# Nanobody mutations at the interface with iridovirus protein 355R

The target was the putative CTD phosphatase-like protein 355R of Invertebrate iridescent virus 6. The site spanned helices, strands and loops, with acidic side chains set among aromatic and aliphatic ones.

Target sequence: MKNIFLDLDNTLICAEPFEDITDLGRFKERASHFDFKNMEDYYLICGRPYLQPFLDYLFKNFNVHIWTAASKGYASFIIEEFILKKDPSRKINLVLFDHHCRVSKRVYKKEKASKKLEMLWTIWKLQEFDKENTFIIDDLEEVKESQVKNCFSVKPFFFMENDSEYDQELMRLKDVLNRHLN

Starting nanobody (VHH, 119 residues): EVQLVESGGGLVQPGGSLRLSCAASGFNFSFTVMSWVRQAPGKGLEWVATIRVKSSTTDYVDSVKGRFTISRDNAKKSLYLQMNSLRAEDTAVYYCAKVRPGRHPSLSRGQGTLVTVSS

Nothing was measured in a lab: the structures and the effect of every mutation were computed predictions. Numbering runs sequentially along each chain and follows no antibody scheme.

In the starting model, all three of the nanobody's binding loops met the target. CDR1 lay against target E19, I21, L24, D41 and Y42, and CDR2 against E40 and D41. CDR3 formed salt bridges to target E19 and D9 and also reached A15, Y42, Y43 and S71. Each step mutated the best design so far, called the incumbent, and was compared with it.

## The CDR1 edge and contacts with target D41 and D9

Step 1 changed N to Q at position 28, in CDR1, and the modelled interaction stayed about the same. Both amides hydrogen-bonded to the backbone of target I21. The longer glutamine also rested against target E19, while binder P101 gained contact with target M39 and binder F31 lost target L24. These changes may have offset one another, and the starting design remained the incumbent.

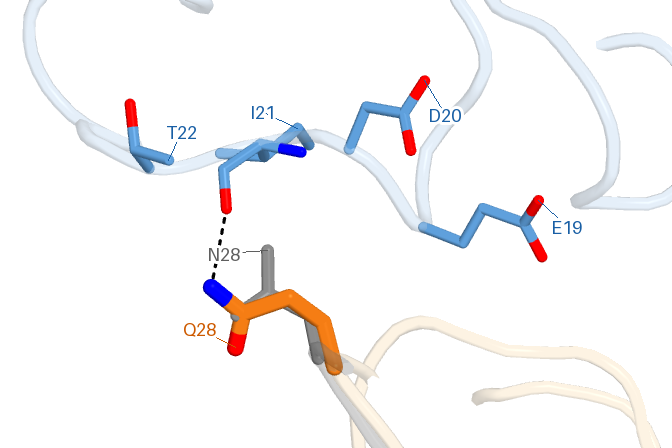
N to Q at position 28, with the old side chain in gray, the new one in orange, and target E19, D20, I21 and T22 in blue. Dashes in these pictures mark polar contacts in a single prediction; some don't hold up in repeat predictions, and the text doesn't count them.

Step 2 combined V to N at position 53, in CDR2, with R to H at position 103, in CDR3. The variant was expected to be a far weaker binder. Binder V53 had lain against target D41 and hydrogen-bonded to it through the backbone, while R103 had formed a salt bridge with target D9 and a hydrogen bond to the backbone of A15. The variant could not be placed reliably on the target. Histidine, shorter and mostly uncharged, was probably a poor partner for D9, but either mutation could have caused the loss. Neither was kept.

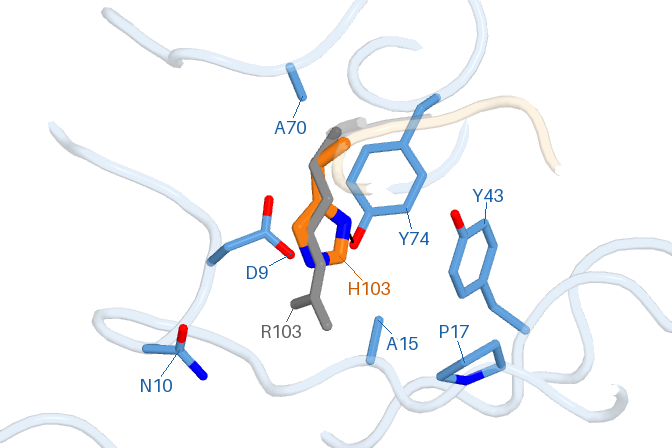
R to H at position 103, among target residues including D9, A15, Y43 and Y74.

With step 3, N to W at position 28, the modelled interaction got much weaker. Asparagine had offered a small polar group to the backbone of target I21, and with tryptophan no dependable binding arrangement emerged. Since glutamine had been tolerated, the bulky ring or the missing amide was the likely cause. N28 stayed.

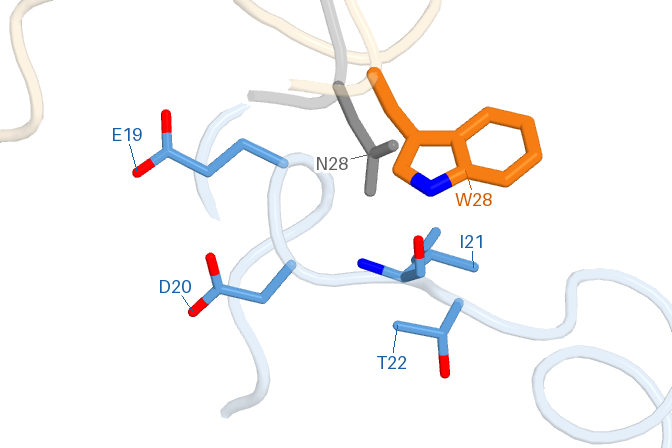
N to W at position 28, beside target E19, D20, I21 and T22.

Step 4, T to N at position 32 in CDR1, gave a design expected to bind far more weakly. Threonine had sat against target E19, and the mutant complex was too uncertain to show what replaced that contact. Both residues are polar, so threonine's branched shape may have mattered for the local fit or the loop's conformation. The mutation was dropped.

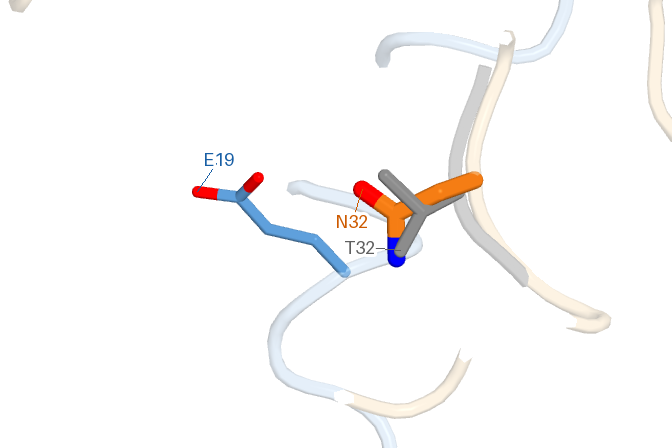
T to N at position 32, next to target E19.

Step 5 paired N to Y at position 28 with V to H at position 53, and the modelled interaction weakened sharply. Rings replaced the compact residues that had met target I21 and D41, and the binder's position became uncertain. This agreed with the idea that position 28 disfavored aromatic bulk, although the two mutations were not separated. The starting design was still the incumbent.

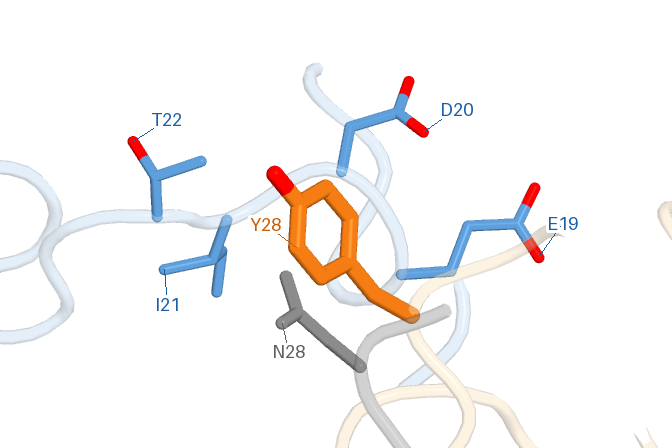
N to Y at position 28, near the target stretch from E19 to T22.

## CDR3 and neighboring loops around target Y42, E19 and D9

Step 6 changed V to F at position 99, in CDR3, and the modelled interaction got stronger. Both side chains only grazed target Y42, so direct contact did not explain the gain. The adjacent binder R100 newly leaned on target P17, which hinted at an indirect effect on how the loop sat. The F99 variant became the incumbent.

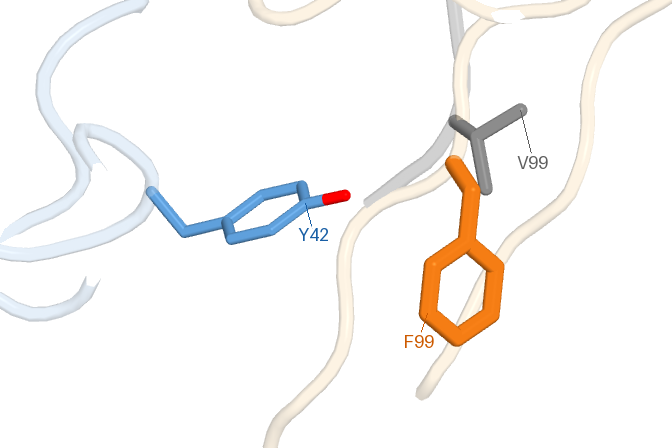
V to F at position 99, with target Y42.

Step 7 brought together F to L at position 31, in CDR1, and R to V at position 103. This design was expected to be a much weaker binder. In the incumbent, F31 lay against the hydrophobic target residues I21 and L24, and R103 rested against target D9, though without the earlier salt bridge. The variant had no trustworthy placement. Losing the aromatic surface, the long cationic side chain or both could have been responsible, and the pair was discarded.

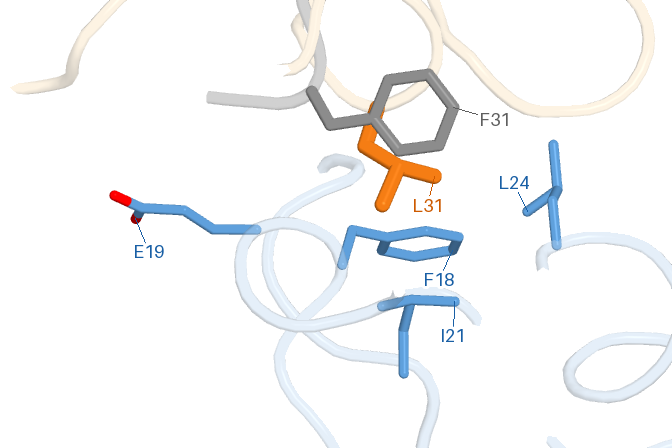
F to L at position 31, with target F18, E19, I21 and L24.

In step 8, V to L at position 53 accompanied R to V at position 103, and the modelled interaction got weaker. Binder L53 preserved the contacts with target D41 and also reached target F18. Binder V103 touched target A69 and A70 in place of D9. Elsewhere, binder F31 lost target L24, and binder R100 no longer packed against target E19. A short, neutral residue beside an aspartate was the more plausible liability, though this step did not isolate it. The incumbent stood.

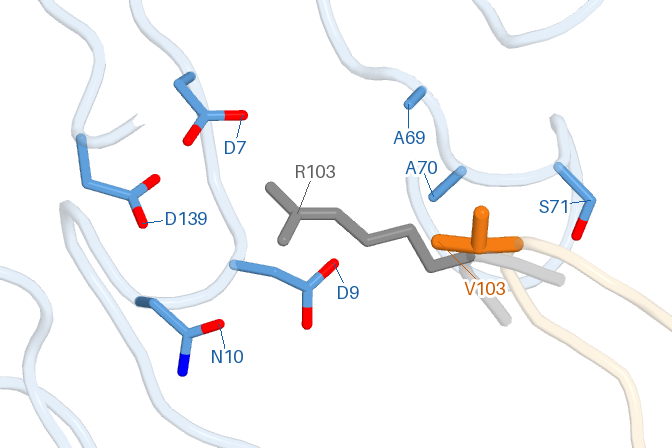
R to V at position 103, among target residues including D9, A69, A70 and S71.

Step 9 made two mutations, F to L at position 31 and K to W at position 98, and the result was expected to bind far more weakly. Binder K98, in CDR3, had formed a salt bridge with target E19, which tryptophan cannot do, and leucine offered less surface to target I21 and L24. The complex was too poorly defined to read new contacts, and neither mutation was retained. Both designs carrying L31 fared badly, but it was never tested alone.

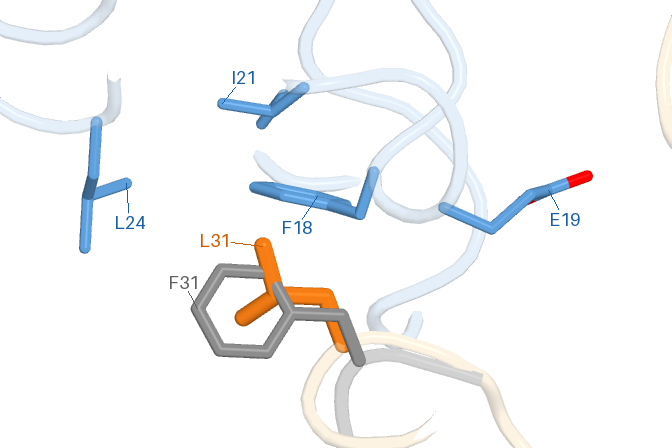
F to L at position 31, shown beside target I21 and L24 as well as F18 and E19.

Step 10 introduced R to K at position 52, in CDR2, and R to K at position 103, leaving the predicted binding essentially unchanged. Binder K52 still lay against target E40 and D41 and added a salt bridge to E40, while K103 formed one with target D9. Contacts also appeared between binder T32 and target E19, and between binder P101 and target M39. Keeping both positive charges seemed to satisfy these acidic partners, but the added contacts brought no clear benefit. The incumbent kept its arginines.

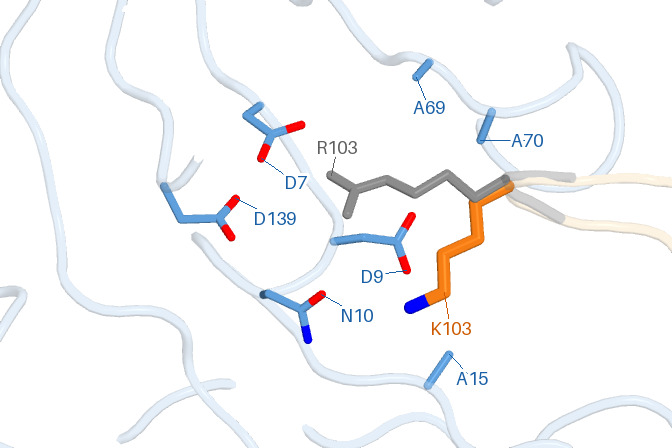
R to K at position 103, with target residues including D7, D9 and D139.

After step 11, R to I at position 103, the modelled interaction was weaker. Isoleucine touched target A69, A70 and Y74 as well as D9, and binder K54 gained a backbone hydrogen bond to target D41. However, binder R100 lost its packing against target E19 and a salt bridge with target D20. This single mutation suggested that wider nonpolar contact could not replace a positive charge near D9. It was not carried forward.

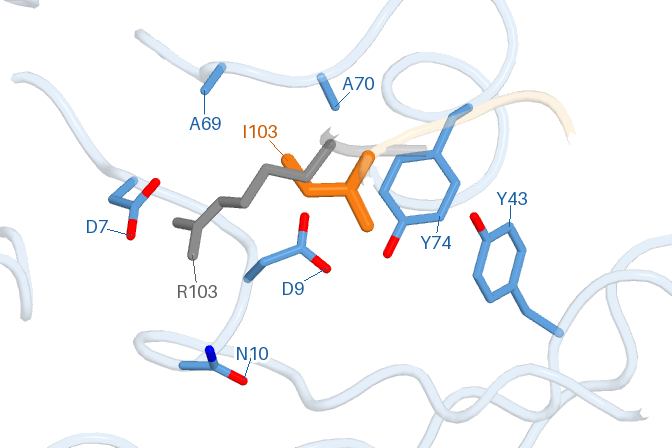
R to I at position 103, with target residues including D9, A69, A70 and Y74.

## CDR2 at target D41 and CDR3 near target S71

Step 12 changed K to S at position 54 and T to N at position 57, both in CDR2, and the design was expected to be a slightly stronger binder. Position 54 only brushed target D41 before and after. N57 came marginally into contact with D41, whereas threonine had had no consistent partner. Binder R52 gained a salt bridge with target E40, and binder R103 met target A70, so the small benefit may have been indirect. Neither mutation could be credited alone, and both entered the incumbent.

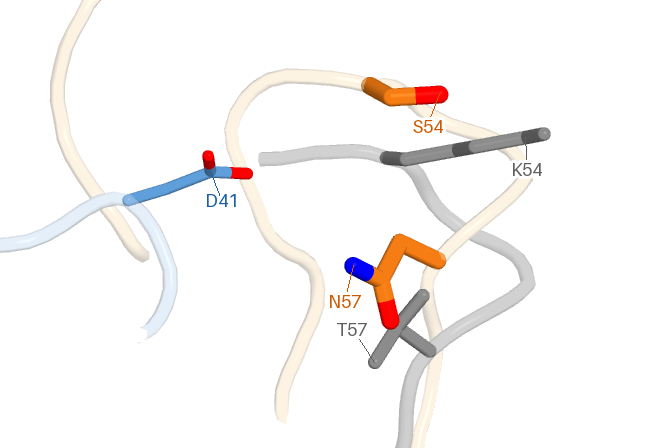
K to S at position 54 and T to N at position 57, with target D41.

Step 13 combined V to L at position 53 with F to I at position 99, and the modelled interaction got slightly stronger. Leucine kept the packing and backbone hydrogen bond to target D41 and extended to target F18, a suitable nonpolar partner. Binder I99 only skimmed target Y42, as phenylalanine had, while binder P105 gained contact with target S71. The reach to F18 may have helped, but L53 was never isolated and had also been part of the step 8 design. Both mutations were carried forward.

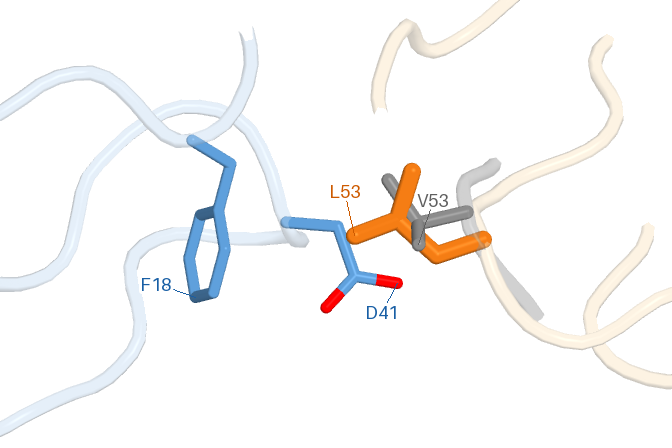
V to L at position 53, with target F18 and D41.

Step 14 changed G to Y at position 102 and R to Q at position 103, both in CDR3. The variant was expected to be a weaker binder. The glycine's backbone hydrogen bond to target S71 disappeared, and the tyrosine instead lay against target M39, Y43, G73 and Y74 and hydrogen-bonded to E40. Binder Q103 hydrogen-bonded to target D9, Y74 and Y43, but lacked arginine's salt bridge to D9 and its bond to the A15 backbone. Binder P105 also lost target S71. The new contacts apparently did not repay those given up, and the incumbent was retained.

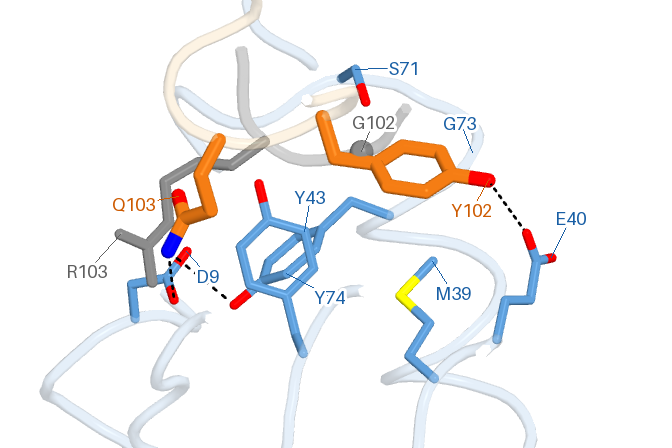
G to Y at position 102 and R to Q at position 103, with target residues including D9, E40, Y43, S71 and Y74.

## The whole interface

The best design came from step 13. It differed from the start by V to L at position 53, K to S at position 54, T to N at position 57 and V to I at position 99. It was expected to be a far stronger binder than the starting nanobody, although its interface was predicted with only moderate confidence.

Final sequence: EVQLVESGGGLVQPGGSLRLSCAASGFNFSFTVMSWVRQAPGKGLEWVATIRLSSSNTDYVDSVKGRFTISRDNAKKSLYLQMNSLRAEDTAVYYCAKIRPGRHPSLSRGQGTLVTVSS

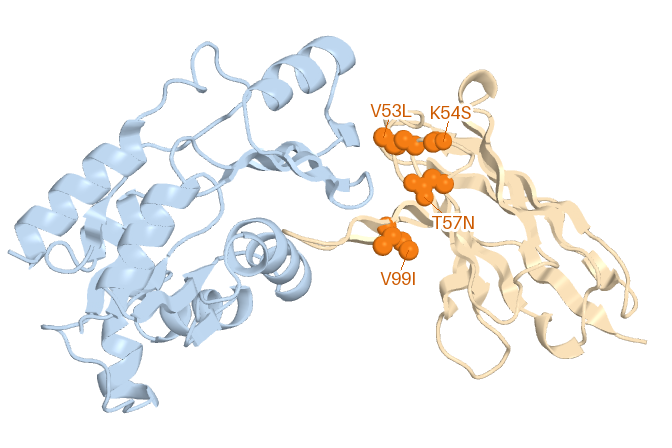
The final complex, with the target in pale blue, the binder in pale orange and the side chains that differ from the start as orange spheres.

The predictions favored positive side chains facing the target's acidic residues: binder R52 at target E40, K98 and R100 at E19, and R103 at D9. Lysines at positions 52 and 103 were tolerated together, whereas every design with H, V, I or Q at 103 was expected to bind more weakly.

Around those charges, the favored design had a small amide at position 28 for the target I21 backbone, threonine at 32, and glycine at 102 with its backbone bonded to target S71. Nonpolar packing came from binder F31 on target L24, V33 and P101 on Y42, L53 on F18 and P105 on S71. Positions 54, 57 and 99 made little direct contact, yet every improving step changed at least one of them.

The predictions argued against aromatic bulk at position 28, asparagine at 32 and trading the charge at 103 for more contact. They also disfavored L31, N53, H53, W98 and Y102 in the binder, with less certainty because each was tried only alongside another mutation.